Sequence variants of an antibody Fv designed against an ApeI dehydratase-like protein

The starting design was an antibody Fv modelled with loops from both its heavy chain (HC) and light chain (LC) resting on the target, an ApeI dehydratase-like domain-containing protein from Wohlfahrtiimonas. All structures and effects on binding described here were computed, and none was measured.

Target sequence: MIKKFSEAVVCEQQSSTHVTLQITIEPDLFWFQGHFDTFPLLAGVAQIDWVMHYFAQYIRDDLQFNGIQQVKFQQPIVPNDVITLTLDAPSDTLLTFEFKADATKSKGKIRLKPKG

Starting design: VH: QVQLVESGGGVVRPGRSLRLSCAASGFTLSLHIMNWVRQAPGKGLEWVAYISSFINVGYYRDSVKGRFTISRDDSKNTLYLQMNSLRTEDTAVYYCARLSPTPDEEKGEPQLSAVWGLGTTVTVSS VL: DIVMTQSPLSLSVTPGEPASISCRSSQSLLDDWGGKTLDWYLQKPGHSPQLLIYLTSKRASGVPDRFSGSGSGTEYTLKISRVEAEDVGVYYCMQMSIESITFGQGTKLEIK

The predicted pose of the binder on its target:
């Protein structure tokens, strides 16, 4: 069984387009089992994939990835971390995200477009 | 045995389209970041696009954005590159590639290295 | 995009002698915990590229220990302690970041 995502628990639903999730980073995730070539690049790609996954699940599923406007990877996300993910997408064109524990791990803005 | 086999190259006029295919065997393509890399005659390597491992999230070099689309069909274990509005500067050998080894080794396989196909040639000329 | 600049672009080496290839990035590859890595490839004449070094200093499977990589920030180096005839080809550094991958121009290594 390939486990690509953690289960998330809703901490707060601030609005229909703004949610904060709690995520426990399990050591048995696919991303830690060496199926990827380089750890830092794969970790960043995995974080973007996670953001899009939870965005579709908790906010809306009619928009798709259209590029990165901004991203910062400030601290590593490692096995057994307990972190929050905040997603904020008040418009149809931009998704803001932040992975955080005591301090920000990663944050950014993703461009969105309608699914074709 | 791990293998990538490209196909779909050819000679076309500027403004036309081609679709490249890359059949993977010996590994599950959708578990890996997959790339197209090209090499113009007598020139160096140039990355074209990659697709993320399980969501269709594609990344592109600036010169091909809006013209090329990377995709995959998991049921066929095949990666694609749709190339529209081709230009003479797109002339190259196109490689399908898994660019870096996985950090972890699968049972029965040594540490996986990068995997490249043999390439398929695209020539765009009047 | 991050520009990768290699030097020298051509290198002629007597068998058994060392060789060194430098790669400089237009911005630091260190300051991003999810993003940026540096790898080295060899393309032998008539062949597809093969990975030599990943994550700056780790040798790919089957790569002899005469190959070593080092560096940080914007400066990276591939060293061959004793060049052999099989080492002929074009060497590329490659950075990977989340939005783009960039190769250096290549360094052609020849035997004297």
């Amino acid at each position: 069984m390939i486990k690509k995502f953690s289960e998330a628990v809703v901490c707060e639903q601030q609005s229909s387009t703004h949610v904060t999730l709690q995520i426990t980073i399990e050591p048995d995730l696919f991303w830690f089992q060496g199926h990827f070539d380089t750890f830092p690049l794969l970790a960043g790609v995995a974080q973007i994939d996670w953001v899009m996954h939870y965005f579709a699940q908790y906010i809306r599923d009619d928009l798709q990835f259209n590029g990165i406007q901004q991203v910062k990877f400030q601290q590593p996300i490692v096995p057994n971390d307990v972190i929050t993910l905040t997603l904020d997408a008040p418009s149809d064109t931009l998704l803001t995200f932040e992975f955080k524990a005591d301090a920000t791990k990663s944050k950014g803005k993703i461009r969105l477009k309608p699914k074709g | 045995q791990v293998q990538l086999v490209e196909s779909g190259g050819g000679v076309v006029r500027p403004g036309r389209s081609l679709r490249l295919s890359c059949a993977a065997s010996g590994f599950t393509l959708s578990l890996h970041i997959m790339n197209w890399v090209r090499q113009a005659p007598g020139k160096g390597l140039e990355w074209v696009a990659y697709i993320s491992s399980f969501i269709n999230v594609g990344y592109y070099r600036d010169s091909v954005k809006g013209r090329f689309t990377i995709s995959r069909d998991d049921s066929k274990n095949t990666l694609y590159l749709q190339m529209n509005s081709l230009r003479t500067e797109d002339t190259a050998v196109y490689y399908c590639a898994r660019l870096s080894p996985t950090p972890d080794e699968e049972k029965g396989e040594p540490q996986l290295s990068a995997v490249w196909g043999l390439g398929t040639t695209v020539t765009v000329s009047s | 995009d991050i520009v990768m600049t290699q030097s020298p672009l051509s290198l002629s080496v007597t068998p058994g002698e060392p060789a060194s290839i430098s790669c400089r990035s237009s911005q630091s590859l260190l300051d991003d915990w999810g993003g940026k890595t540096l790898d080295w490839y060899l393309q032998k004449p008539g062949h597809s590229p093969q990975l030599l070094i990943y994550l700056t200093s780790k040798r790919a499977s089957g790569v002899p220990d005469r190959f070593s990589g080092s560096g940080s920030g914007t400066e990276y180096t591939l060293k061959i302690s004793r060049v052999e005839a099989e080492d002929v080809g074009v060497y590329y550094c490659m950075q990977m970041s989340i939005e783009s991958i960039t190769f250096g121009q290549g360094t052609k290594l020849e035997i004297k």

Residues are numbered sequentially along each chain, not by an antibody scheme. Binder residues carry the prefix HC or LC, and unprefixed residues belong to the target.

The Fv sat across the target helix containing V45 and D49. HC I33 and HC Y50 lay against V45, and HC S52 formed a hydrogen bond with D49. To one side, HC L31, HC F54 and HC I55 covered a largely nonpolar patch formed by I2, K4, F5, F30 and W31. To the other, HC V57 and HC Y59 met the strand residue F65, while LC I98 lay between the helix and I68 and F73. LC W33 made a backbone hydrogen bond with F73 and extended along the following loop to P76. CDR-H3 contacted H35 and F36, and LC L55 reached T38.

Design 1 carried HC R98H, at the base of CDR-H3, and its predicted binding was greatly improved over the start. Neither the arginine nor the histidine held a stable contact with the target. Elsewhere, the hydrogen bonds from LC G34 and LC E99 to the backbones of G44 and I68, respectively, disappeared, so the contacts did not explain the gain. A shorter, mostly neutral side chain may have altered how the loop was supported. This design became the running best.

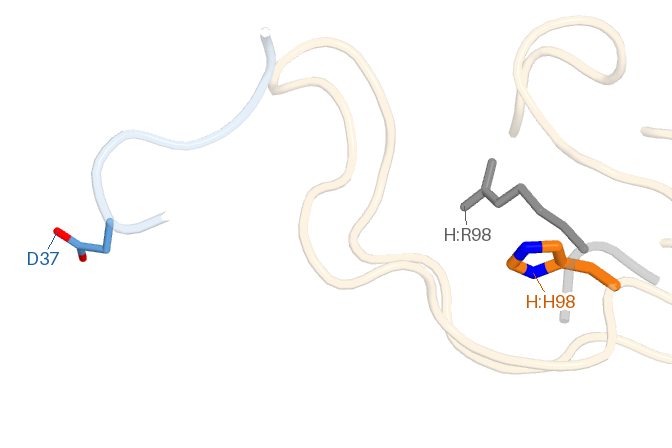
HC R98H is shown with target D37, with the old side chain in gray, the new one in orange and the target residue in blue. Only one of the repeated predictions is pictured each time, with dashes for its possible hydrogen bonds; only those that persist from model to model count as bonds in the text.

Design 2 added HC S52F + HC F54Y in CDR-H2 and was expected to be a much weaker binder than the running best. The serine had bonded to D49, and the phenylalanine had rested among I2, K4, F30 and W31. The variant could not be placed reliably on the target, leaving its new contacts unknown. A phenyl ring cannot replace the serine's hydrogen bond, and tyrosine brings a hydroxyl to a mostly nonpolar patch, but this design alone could not separate the two effects.

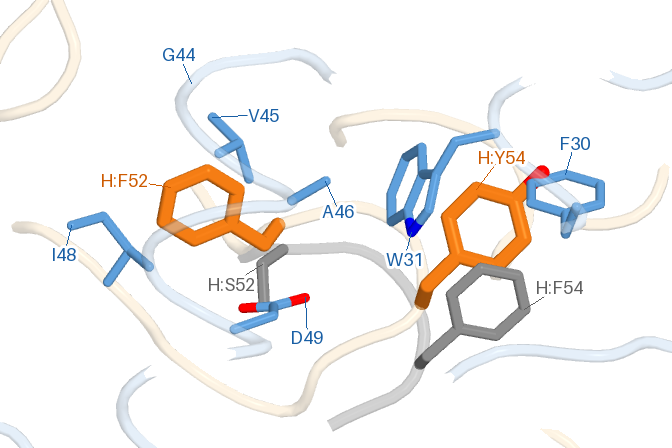
HC S52F + HC F54Y are overlaid on the earlier pose, with target F30, W31, V45 and D49 among the residues drawn.

In design 3, HC S53K + HC F54E had a strongly negative predicted effect. Both original CDR-H2 residues had leaned on W31, with HC F54 also covering I2, K4 and F30. No dependable binding geometry emerged for the variant. Two charged side chains were probably a poor match for this aromatic surface, even with K4 nearby as a possible partner for the glutamate.

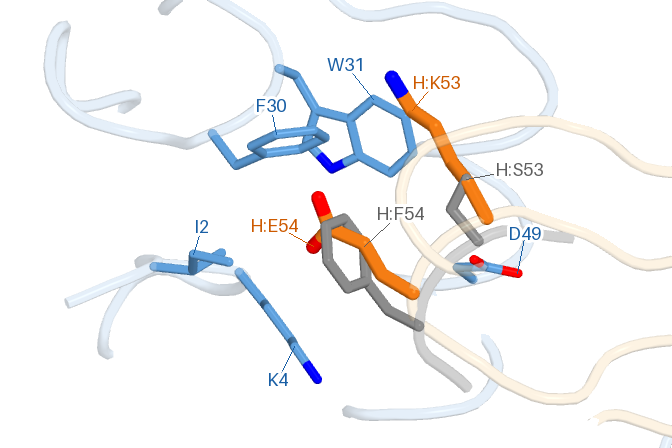
HC S53K + HC F54E are overlaid on the earlier pose beside target I2, K4, F30, W31 and D49.

Design 4, HC I33L in CDR-H1, left predicted binding essentially unchanged. The isoleucine had contacted V45, and the leucine kept that contact while also reaching L41 and L42. Either aliphatic side chain appeared to suit this hydrophobic stretch, and the wider reach brought no clear advantage. The mutation was not carried forward.

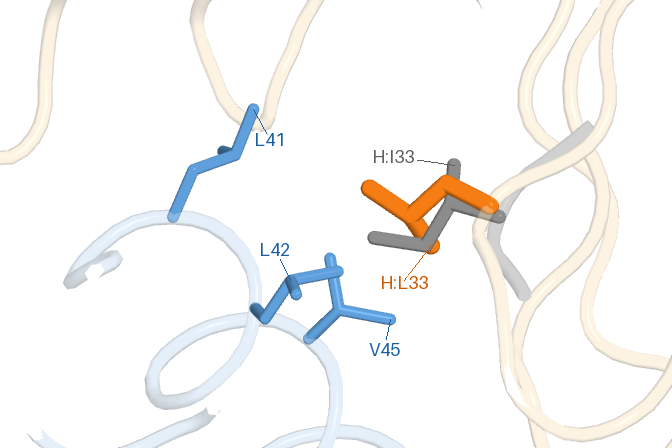
HC I33L is shown with target L41, L42 and V45.

Design 5 made HC I33T at the same position, and predicted binding was sharply reduced. Threonine held no lasting contact with V45 or any other target residue, and the Fv shifted. HC L31 and HC F54 both lost F30, although LC K58 gained a salt bridge with D37. Together with the leucine result, this suggested that the position needed a sizeable nonpolar side chain to keep the heavy chain seated.

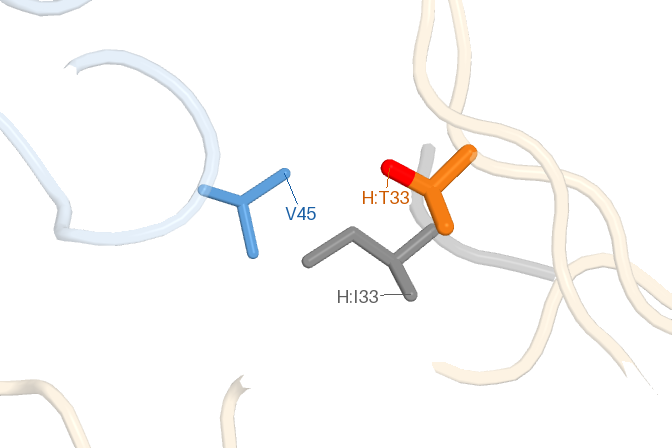
HC I33T is shown with target V45.

HC S52Q, in design 6, was expected to hurt binding severely. The serine had hydrogen-bonded to D49, whereas the glutamine variant had no trustworthy placement. Glutamine can also donate a hydrogen bond, so its greater length was the likelier problem this close to the target helix.

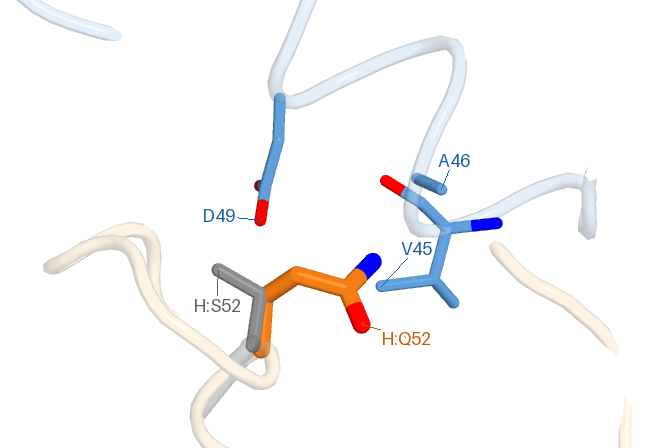
HC S52Q is overlaid on the earlier pose with target V45, A46 and D49.

Design 7 carried HC S52F without the accompanying tyrosine and was far inferior to the running best by the score. The ring traded the D49 hydrogen bond for packing against W31, L42, V45 and A46. HC I33 moved from V45 to L41 and HC I55 lost F5, while HC F54 gained a backbone hydrogen bond to K4 and LC D32 met F73. The new contacts apparently did not compensate for the lost polar interaction and the displaced neighbours. This mutation could therefore have sufficed to cause the drop in design 2.

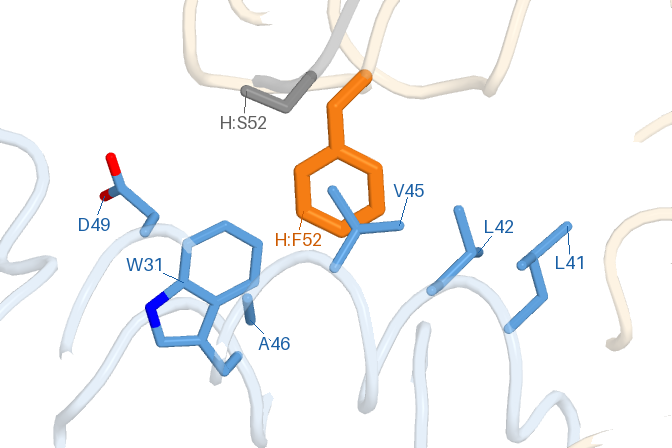
HC S52F is shown with target W31, L41, L42, V45, A46 and D49.

Design 8 combined HC L99W + LC Y54R, in CDR-H3 and the light-chain framework, and the predicted effect was positive. Neither original residue had engaged the target consistently. The tryptophan now grazed F39, and the arginine made marginal contact with T38. Firmer packing appeared nearby, with HC I33 against F39, HC L112 against T38 and LC T37 against P40. The pair may have settled the Fv around the T38 to P40 segment, though neither mutation could be credited individually. Both joined HC R98H in the running best.

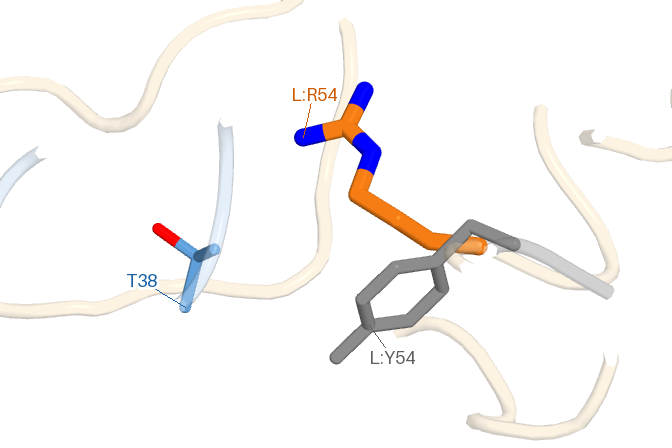
LC Y54R is shown with target T38.

Design 9 introduced HC S100N + HC L112F into CDR-H3, and predicted binding was greatly reduced. The serine had sat against F39, but the asparagine only brushed H35. The leucine had contacted T38, but the phenylalanine found no stable partner. Releasing T38 and F39 was a plausible cause, with the share of each mutation unresolved. HC K65 also moved away from the similarly charged R111, evidently without offsetting the loss.

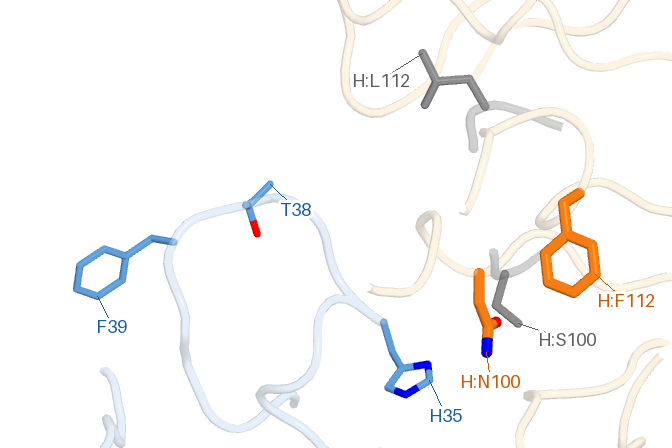
HC S100N + HC L112F are shown with target H35, T38 and F39.

Design 10 applied HC I33L to the updated running best, and the two were about level by the score. Leucine preserved the contacts with F39 and V45 and exchanged L42 for L41. The two isomers again seemed interchangeable on this surface, and isoleucine was retained.

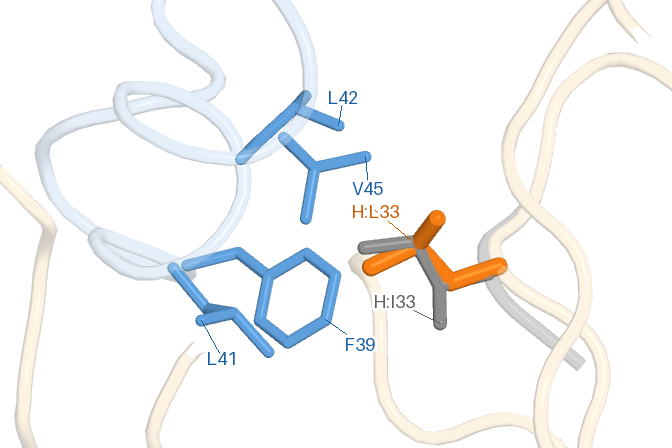
HC I33L is shown with target F39, L41, L42 and V45.

Design 11, with HC S52T, was expected to be a weaker binder, though the drop was smaller than for glutamine or phenylalanine. Threonine kept the hydrogen bond to D49 and added packing against V45 and D49. Keeping that bond was thus not enough, and the extra methyl group may have crowded a space that serine fitted closely.

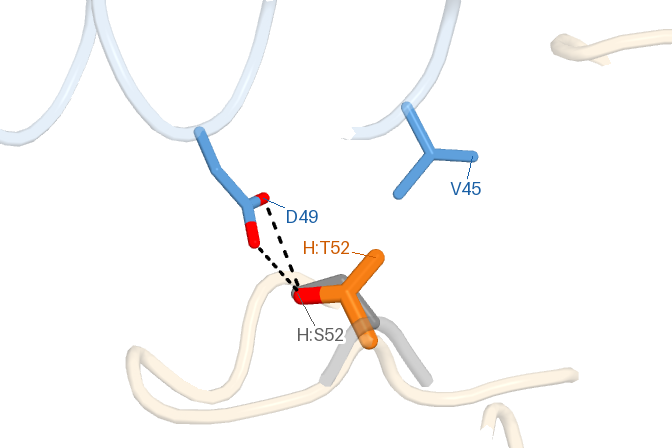
HC S52T is shown with target V45 and D49.

For design 12, HC S52N + HC W99F, the predicted effect was large and negative. The running best had offered the serine's bond to D49 and the tryptophan's slight contact with F39, but the variant's position was too uncertain to assign contacts. The result agreed with the other enlargements of HC S52, although a cost from the smaller ring at HC 99 could not be excluded.

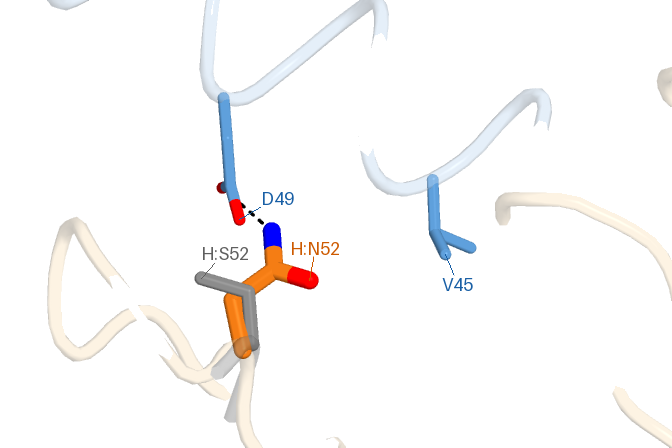
HC S52N is overlaid on the earlier pose with target V45 and D49.

Design 13 placed LC S97D in CDR-L3 and was far inferior by the score. The serine had lightly contacted L41, while the aspartate made no persistent contact. HC I33 lost F39, HC L112 lost T38, and HC K65 parted from R111. A carboxylate is costly to shield from water, and placing one near the hydrophobic L41 may have disturbed the adjoining packing.

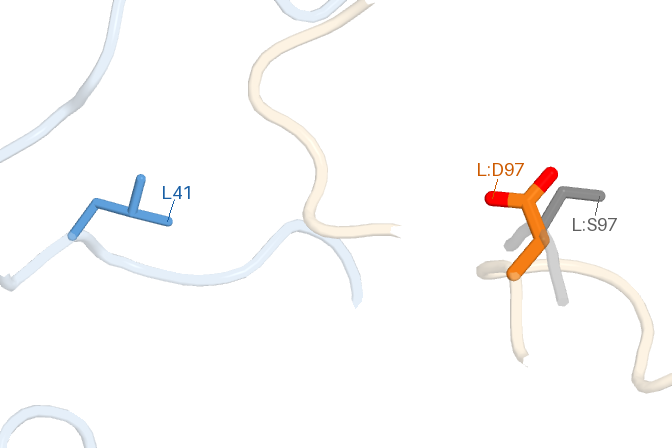
LC S97D is shown with target L41.

In design 14, LC G35W in CDR-L1 was expected to hurt binding greatly. The glycine had just skimmed P40 and L41. The tryptophan lay against A43, the Fv moved on the target, HC I33 lost F39 and L42, and HC K65 again left R111. The indole probably needed more room than this close approach allowed.

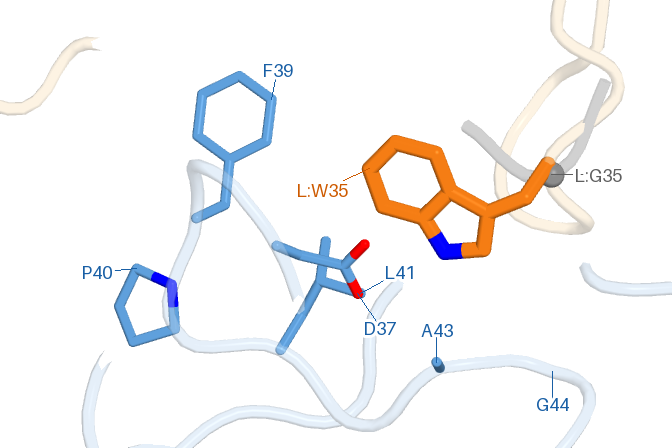
LC G35W is shown with target D37, F39, P40, L41, A43 and G44.

Design 15 paired HC S100D + LC E99L and was expected to be a far weaker binder. The original residues had rested on F39 and I68, respectively, and no reliable arrangement was obtained for the variant. A charge beside the F39 ring may have been unfavorable, but the contribution of the leucine was unknown.

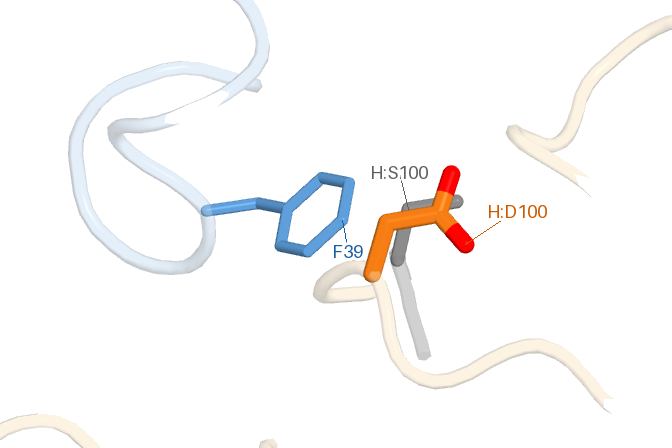
HC S100D is overlaid on the earlier pose with target F39.

With HC P110H in CDR-H3, design 16 showed no appreciable change in predicted binding. The proline's faint contact with T38 gave way to histidine packing against H35, suggesting some tolerance at this position. The mutation was not kept.

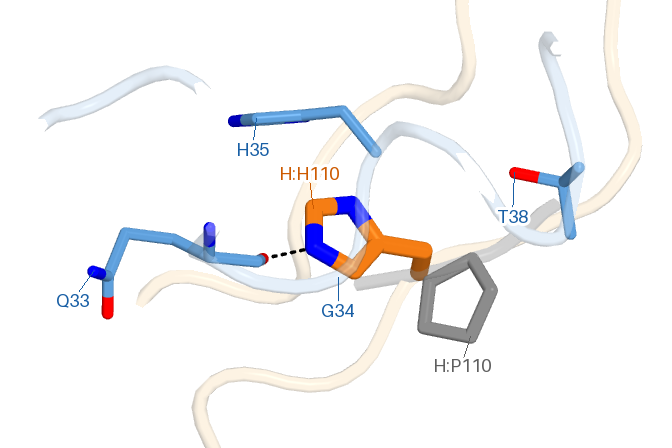
HC P110H is shown with target Q33, G34, H35 and T38.

The best design overall was design 8, which carried HC R98H + HC L99W + LC Y54R. Its predicted binding was greatly improved over the start, and its interface was modelled with confidence.

Final design: VH: QVQLVESGGGVVRPGRSLRLSCAASGFTLSLHIMNWVRQAPGKGLEWVAYISSFINVGYYRDSVKGRFTISRDDSKNTLYLQMNSLRTEDTAVYYCAHWSPTPDEEKGEPQLSAVWGLGTTVTVSS VL: DIVMTQSPLSLSVTPGEPASISCRSSQSLLDDWGGKTLDWYLQKPGHSPQLLIRLTSKRASGVPDRFSGSGSGTEYTLKISRVEAEDVGVYYCMQMSIESITFGQGTKLEIK

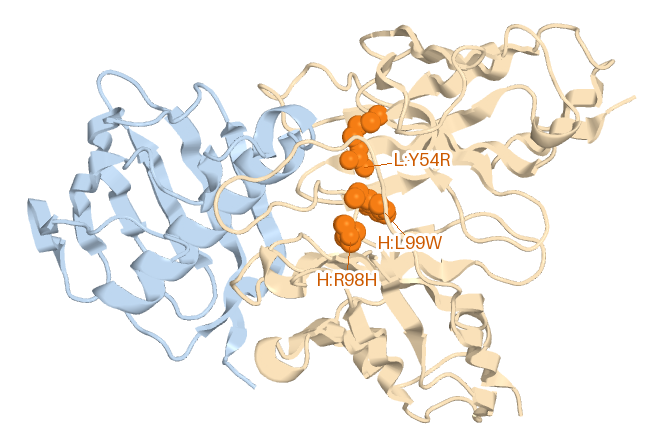
The whole final complex is shown with the target in pale blue, the binder in pale orange and the side chains that differ from the start as orange spheres.

For this target, the predictions favored a largely hydrophobic interface around a small polar residue, HC S52, bonded to D49. They favored isoleucine or leucine at HC 33 against F39 and V45, and retention of HC F54 on the F30 and W31 patch, although that residue was changed only in pairs. HC Y59, LC W33 and LC I98 covered the surface around F65, I68 and F73 with aromatic or aliphatic side chains, but were never varied. Histidine at HC 98 was preferred despite lacking a stable target contact, and the HC W99 and LC R54 pair was preferred alongside fuller packing on T38 to P40. The changes to avoid were enlarging HC S52, making HC 33 smaller and polar, adding bulk at LC G35, putting a negative charge at LC 97 and, on evidence from paired mutations only, bringing charges to W31 or loosening the hold of HC S100 and HC L112 on F39 and T38.